# A helical minibinder against an RNA-dependent RNA polymerase

The binder covered a largely helical surface of the target, an RNA-dependent RNA polymerase or possibly one domain of it. Stretches from near both ends of the target chain met there, forming a hydrophobic patch bordered by lysines.

Target sequence: MGIEAVKSSTPAPCRKMIKDALKLMMTGTEEDVIDFIDKSCAEFKTLPPEQISFPRSVSDVVKYKSSSDIYIKGTPIHIRGALLFNHYIKEKKLTNKYSLIQNGEKIKFCYLKKPNIIHENIISFIQDFPRELGLDKYIDYDLQFEKSFVEPLKAILDAIGWNVEKTVNLELFFS

Starting binder: DDEDFDEILARMSAYLKRLDKKETSGESFDRSPWISILKEVVEYLAPIPGFNPERAIKILDAYASYFSQ

The predicted pose of the binder on its target:
């Protein structure tokens, strides 16, 4: 798995936040970066799913369909989200508003909190998040932020010996 | 200001992609473009109070390893 794939899959707002964090790591302190992460988290949670979802390209969608379930075991996460999208758009008769996802589409996916009304932890979409499915209240902003910003940034922070997890652990301990 | 830093990072990513290809082919390669990129980072950031060149080098190496295209 190449590092290039990780960058191409990072949402644009997160790429900007990481760039800003790099400047701060070169000129500031560990505490400055911790404060920046907190501020970035708050700002991130104000963004709509269309901006913070992971961009992906789709191939072989039909290959992963199941006759007994929506998708087969081992389906790539973004394709699982695509098959779920297609299933529920058809079920809710929303095909006049949302095109079904096909091979060659550029899509986005985001994580969903469980429990939720479809019992799944992910959904994909093309351009507009399918709010008519009632899933917008289940978007897992904490997991999105962790995977799109904190995890990439931590890999860089490790190179300079900085550890931002100590603050999070202390907060969990006192709550 | 932010556009200048974006350009520096883009050139770094492009250089590392070319370097990776040359290492695979077994050809010798010139490190002058990498040194030039590091000098640009130092010049761009040096006026900022607190700039740490050693830390910047480590950060740029990690960035290149994680985010290169």
């Amino acid at each position: 798995m190449g590092i290039e794939a990780v960058k191409s899959s990072t949402p644009a707002p997160c790429r900007k936040m990481i760039k800003d964090a790099l400047k701060l790591m070169m000129t500031g302190t560990e505490e400055d970066v911790i404060d920046f992460i907190d501020k970035s988290c708050a700002e991130f949670k104000t963004l709509p799913p269309e901006q913070i979802s992971f961009p992906r390209s789709v191939s072989d969608v039909v290959k992963y369909k199941s006759s007994s379930d929506i998708y087969i075991k081992g389906t790539p996460i973004h394709i699982r989200g695509a098959l779920l999208f297609n299933h529920y758009i058809k079920e809710k008769k929303l095909t006049n508003k949302y095109s079904l996802i096909q091979n060659g589409e550029k899509i986005k996916f985001c994580y969903l909190k469980k429990p939720n009304i479809i019992h799944e932890n992910i959904i994909s979409f093309i351009q507009d998040f399918p709010r008519e499915l009632g899933l917008d209240k289940y978007i897992d902003y904490d997991l999105q932020f962790e995977k799109s910003f904190v995890e990439p940034l931590k890999a860089i922070l490790d190179a300079i010996g900085w550890n931002v997890e100590k603050t999070v652990n202390l907060e969990l301990f006192f709550s | 200001d932010d556009e200048d830093f974006d350009e520096i990072l883009a050139r770094m990513s492009a250089y590392l992609k070319r370097l990776d290809k040359k290492e695979t082919s077994g050809e010798s390669f010139d490190r002058s473009p990498w040194i030039s990129i590091l000098k640009e980072v130092v010049e761009y950031l040096a006026p900022i109070p607190g700039f740490n060149p050693e830390r910047a080098i480590k950060i740029l190496d990690a960035y290149a390893s994680y985010f290169s295209q």

Every structure and binding outcome described here was computed, not measured.

The binder's third helix lay across the target's Leu22, Met25, Met26, Pro152, Ile156 and Ile160, while its first helix met the target's Lys19 and Lys23. In each trial, a script made replacements in the parent, the best binder so far.

## Trial 1: Phe5Pro, Phe51Glu, Lys58Arg

This variant was predicted to bind far worse, and no reliable pose emerged. In the parent, Phe5 had rested on the target's Lys23, loop residue Phe51 on Met26 and Thr27, and Lys58 on Ile160. Proline may have disturbed the first helix, or glutamate may have suited the methionine poorly.

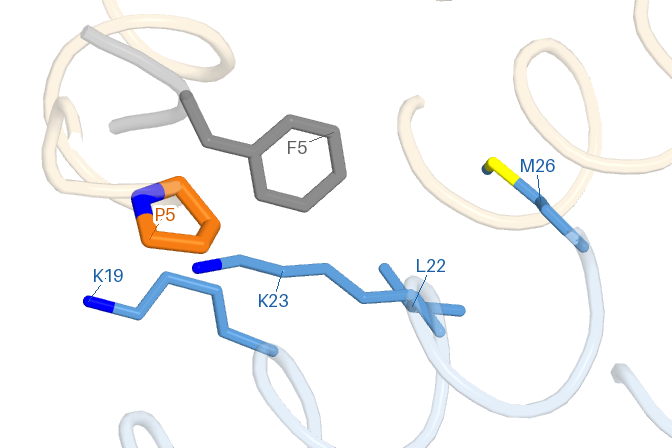
Phe5Pro laid onto the parent's pose near Lys19, Leu22, Lys23 and Met26, with the old side chain gray, the new one orange and target residues blue. These views use one predicted model apiece and draw its polar contacts as dashes; the text goes by what most predictions agree on, which may be fewer bonds.

## Trial 2: Asp2Asn, Val41Ala, Tyr66Val

Our model estimated that these replacements left binding about unchanged. Asn2 traded a salt bridge to the target's Lys23 for a hydrogen bond, and shed a like-charge approach to Asp20, perhaps an even exchange. Val66 kept the target's Pro152 but lost Ala155. Position 41, in the second helix, made no lasting contact either way.

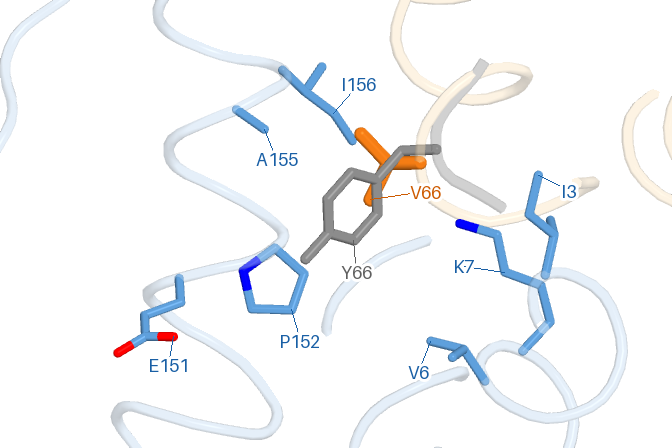
Tyr66Val beside the target's Pro152, Ala155 and Ile156.

## Trial 3: Arg55Phe, Phe67Asn

With these replacements, recognition was expected to deteriorate, and the binder could not be placed reliably. Arg55 had hydrogen-bonded to the target backbone at Met25 and Gly28 while lying against Ile160 and Trp162; phenylalanine cannot donate those bonds. Asn67 put a polar amide where a ring had met the target's Lys7, Ile18, Pro152 and Ile156.

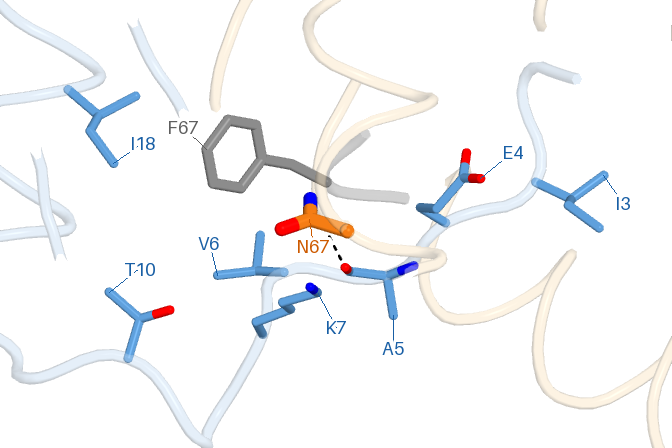
Phe67Asn near the target's Ile3, Lys7 and Ile18.

## Trial 4: Asp2Tyr, Leu45Ile, Tyr66Gln

The variant probably bound worse, according to a prediction that left its pose uncertain. Tyr2 could not retain the salt bridge to the target's Lys23. The other replacements altered side chains that had leaned on the target's Met26 (Leu45) and on Pro152 and Ala155 (Tyr66). No single cause stood out.

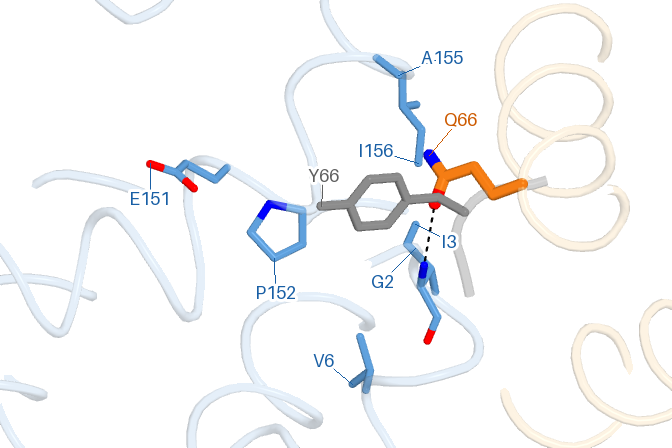
Tyr66Gln near the target's Pro152, Ala155 and Ile156.

## Trial 5: Arg55Glu, Tyr66Thr, Gln69Tyr

Our model estimated greatly diminished binding and gave no dependable pose. Glutamate at 55 would offer acceptors to target backbone carbonyls that need a donor, a plausible cause. However, Thr66 also removed the ring beside the target's Pro152. The terminal Gln69 had only grazed the target's Glu4 and Lys7.

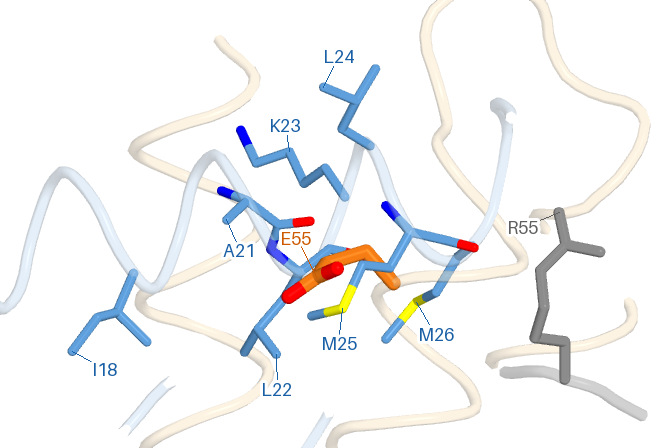
Arg55Glu laid onto the parent's pose, with the target's Leu22, Met25 and Met26.

## Trial 6: Leu9Asp, Ala64Ile

Recognition was predicted to continue much as before. Leu9 had lain against the target's Lys19; Asp9 kept that contact and formed salt bridges to both Lys7 and Lys19, so an acid evidently fitted here. Ile64 just brushed the target's Ile3, while binder Ile48 lost its contact with Thr27.

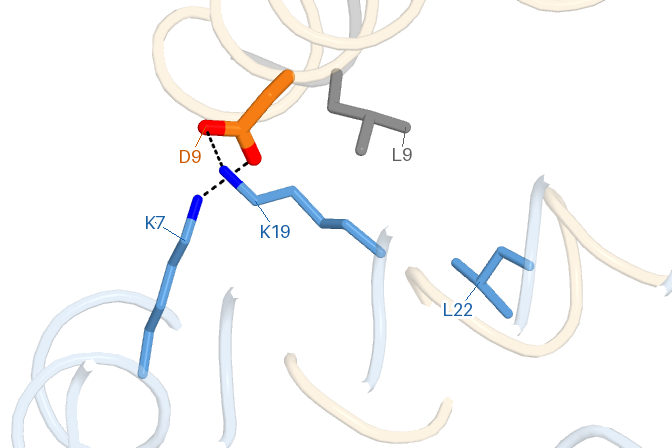
Leu9Asp with the target's Lys7, Lys19 and Leu22.

## Trial 7: Phe5Glu, Ile48Leu, Ser65Phe

This variant bound about equally well in the prediction. Glu5 lay along the target's Lys23 as the ring had, and added a salt bridge; lysine offers both a hydrocarbon stem and a charged tip. Leu48 preserved the contact with the target's Thr27, and Phe65, like the serine, found no steady partner.

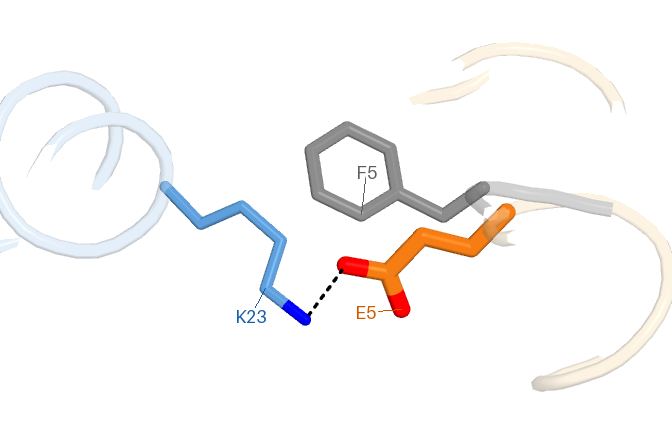
Phe5Glu beside the target's Lys23, with the old binder laid onto the new pose.

## Trial 8: Gly50Lys, Phe67Val

Our model estimated that the pair diminished binding. Val67 gave up the ring's contacts and only skimmed the target's Val6. Lys50 lost the glycine's faint touch on the target's Met26 and Thr27. The pose shifted, separating binder Phe51 from Thr27 and Tyr66 from Ala155. Lost packing or a less flexible loop could have been responsible.

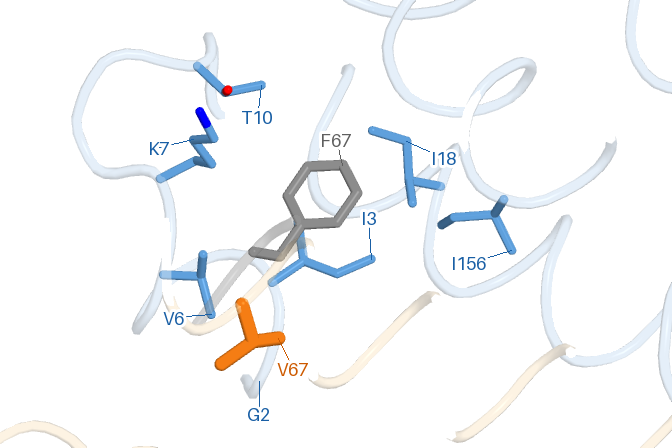
Phe67Val near the target's Val6, Lys7, Ile18 and Ile156.

## Trial 9: Lys17Thr, Arg55Thr, Ile59Trp

Recognition was expected to deteriorate sharply, and no trustworthy pose was found. Ile59 had sat among the target's Leu22, Met25, Met26, Ile156 and Ile160, where tryptophan may have been too bulky. Threonine was probably too short to reproduce Arg55's hydrogen bonds. Lys17, in the first helix, had made no steady contact.

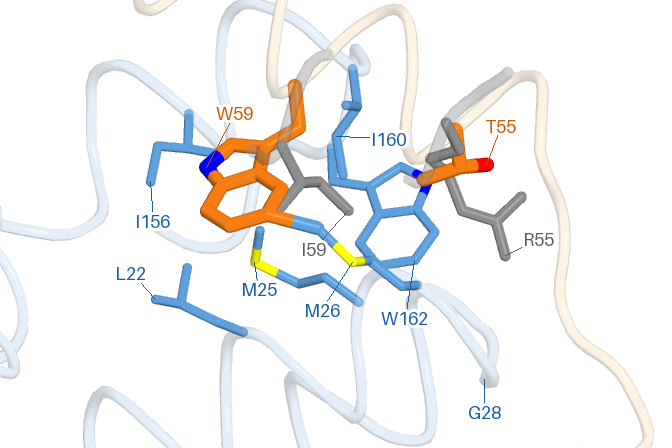
Ile59Trp and Arg55Thr with the target's Met25, Met26, Gly28 and Ile160.

## Trial 10: Leu45Ser, Phe67Leu

The variant's predicted binding was about equal to the parent's. Ser45 let go of the target's Met26, and Leu67 only lightly touched Ile3, Val6 and Lys7. The binder shifted and lost contacts with the target's Thr27 and Ala155, but its Lys17 gained a salt bridge to Glu4, which may have compensated.

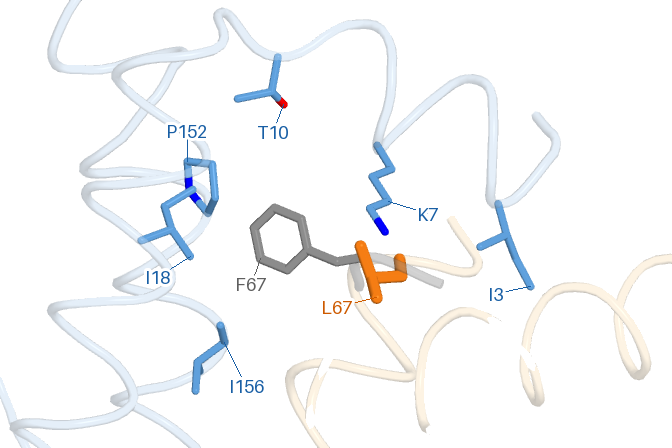
Phe67Leu near the target's Ile3, Lys7 and Ile18.

## Trial 11: Phe5Arg, Leu45Lys, Tyr63Phe

Our model estimated weaker binding, with the pose unresolved. Arg5 brought positive charge toward the target's Lys23, and Lys45 put another where leucine had met Met26. Repulsion seemed a likelier cause than Phe63, which retained the ring that had faced the target's Leu22 and Ile156.

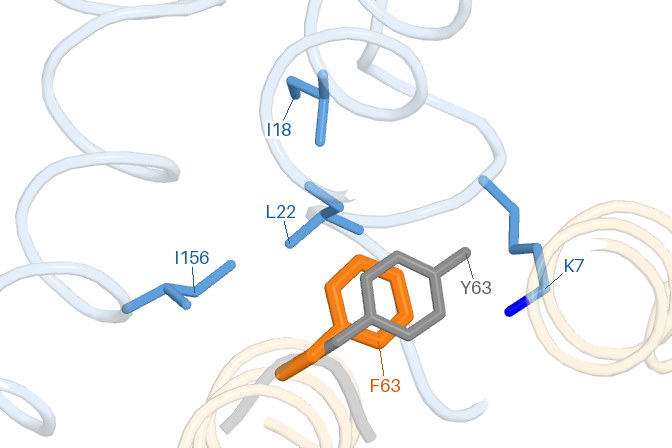
Tyr63Phe with the target's Leu22 and Ile156.

## Trial 12: Arg55Thr, Lys58Arg

With these replacements, recognition was predicted to decline, and the placement was unreliable. Arg58 conserved the charge and long stem that had lain on the target's Ile160. Losing Arg55's bonds to the target backbone was therefore the more plausible explanation, although neither replacement was tested alone.

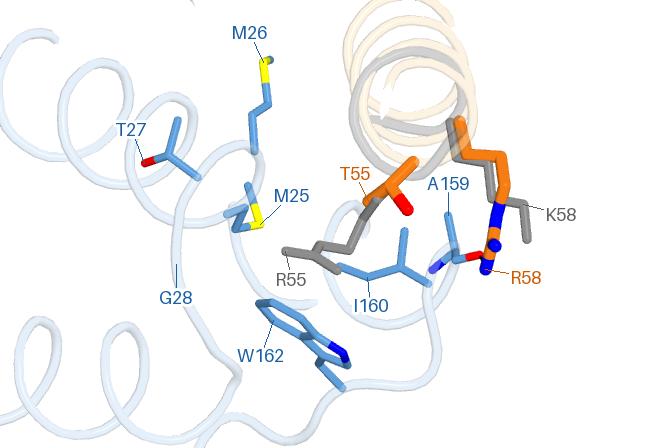
Arg55Thr and Lys58Arg near the target's Met25, Gly28, Ile160 and Trp162.

## Trial 13: Ile59Ala, Ser65Ala, Tyr66Trp

This variant was computed to bind about as well as the parent. Ala59 kept only glancing contacts in the hydrophobic patch, and position 65 remained uninvolved. Trp66 lost the target's Ala155 but spread over Lys7, Thr10, Ile18 and Pro152, while binder Tyr63 gained Ile18 and Lys19. These gains may have offset the smaller side chain at 59.

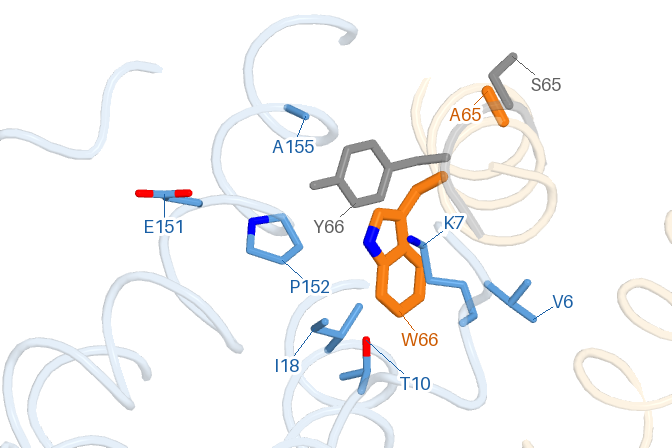
Tyr66Trp and Ser65Ala with the target's Lys7, Thr10, Ile18 and Pro152.

## Trial 14: Arg55Phe, Ala56Val, Ser68Arg

Our model estimated that binding diminished, and it offered no firm pose. Phe55 again removed the hydrogen-bond donors for the target's Met25 and Gly28. Val56 added bulk where alanine already touched the target's Met26, possibly crowding it. Ser68 had had no steady partner.

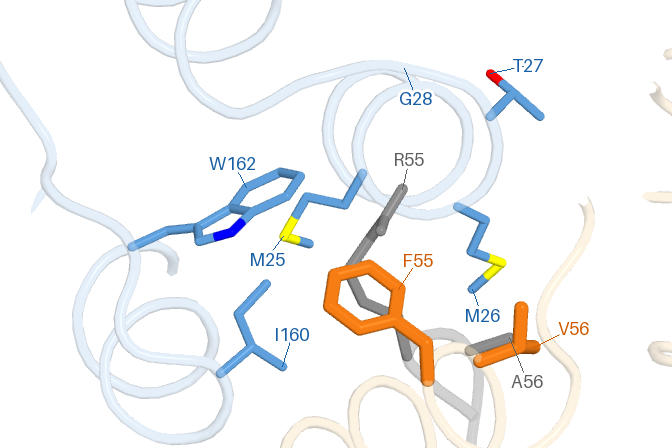
Arg55Phe and Ala56Val near the target's Met25, Met26, Gly28 and Trp162.

## Trial 15: Leu9Phe, Tyr66Trp

Recognition was predicted to improve, and this variant became the parent. Phe9 kept the target's Lys19 and reached Leu22, while Trp66 covered Lys7, Ile18 and Pro152. Binder Val41 and Leu45 gained the target's Met26 and Lys23, respectively, although Ile59 lost Ile156 and Phe67 lost Ile18. The larger rings plausibly filled the interface better, but their contributions could not be separated.

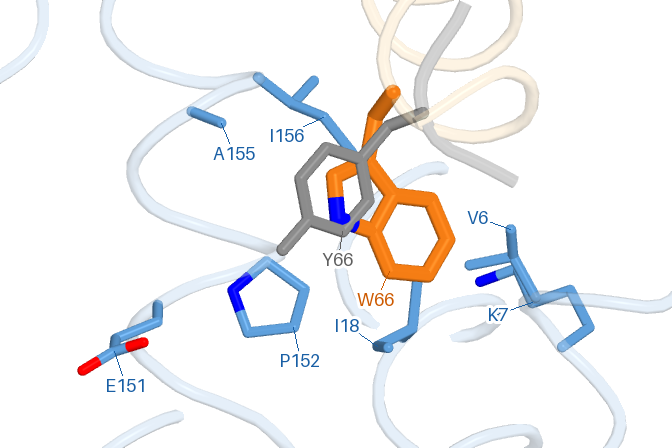
Tyr66Trp with the target's Lys7, Ile18 and Pro152.

## Trial 16: Ser13Glu, Tyr63Trp, Phe67Leu

The variant was predicted to bind far better than its parent, and all three replacements were kept. Where serine had made no lasting contact, Glu13 formed salt bridges to the target's Lys7 and Lys19 and touched Ile3. Trp63 retained the target's Leu22 and Ile156. Phe67 had rested on the target's Lys7; Leu67 instead settled against Ile3, adding a hydrogen bond between the backbones.

Binder Asp6 switched its salt bridge from the target's Lys19 to Lys23, and the new contacts of Val41 and Leu45 disappeared. Glu13's charge pairing was an attractive explanation, but was not isolated.

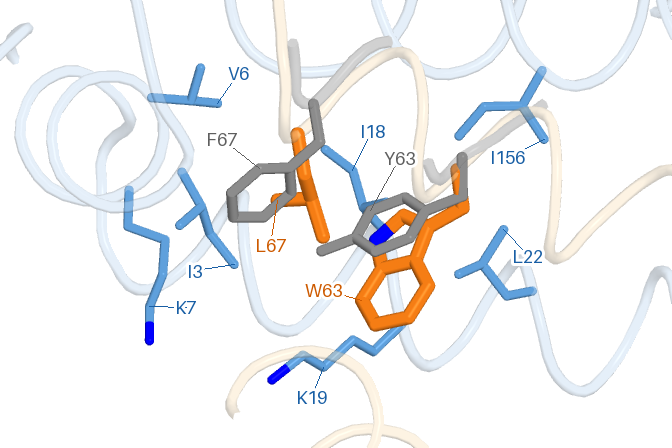
Tyr63Trp and Phe67Leu with the target's Ile3, Lys7, Leu22 and Ile156.

## The final design

The best design carried Leu9Phe, Ser13Glu, Tyr63Trp, Tyr66Trp and Phe67Leu. It was predicted to bind far better than the starting binder, with a confidently modelled interface.

Final binder: DDEDFDEIFARMEAYLKRLDKKETSGESFDRSPWISILKEVVEYLAPIPGFNPERAIKILDAWASWLSQ

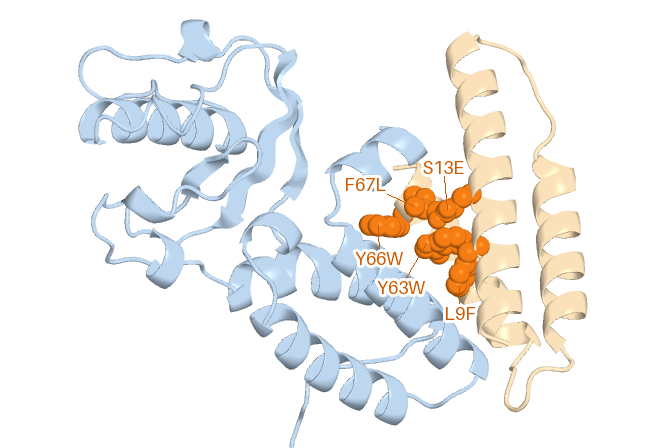
The final complex, with the target pale blue, the binder pale orange and the side chains that differ from the start as orange spheres.

## What the target wants

The predictions favored a hydrophobic center with acids along the lysine border. Binder Phe5, Phe9, Phe51, Ala56, Ile59 and Leu60 surrounded the target's Met26. Large aromatics suited binder positions 9, 63 and 66, which between them covered the target's Ile18, Leu22, Pro152 and Ile156. Leucine served at 67, against the target's Ile3. On the first helix, Asp2, Asp6 and Glu13 paired with the target's lysines, and Lys17 with its Glu4.

The predictions also favored keeping binder Arg55, which bonded to the target backbone: every variant lacking it fared worse, though all carried other replacements. On similarly mixed evidence, they argued against proline or positive charge at binder position 5, charge at 45 or 51, tryptophan at 59, and asparagine or valine at 67.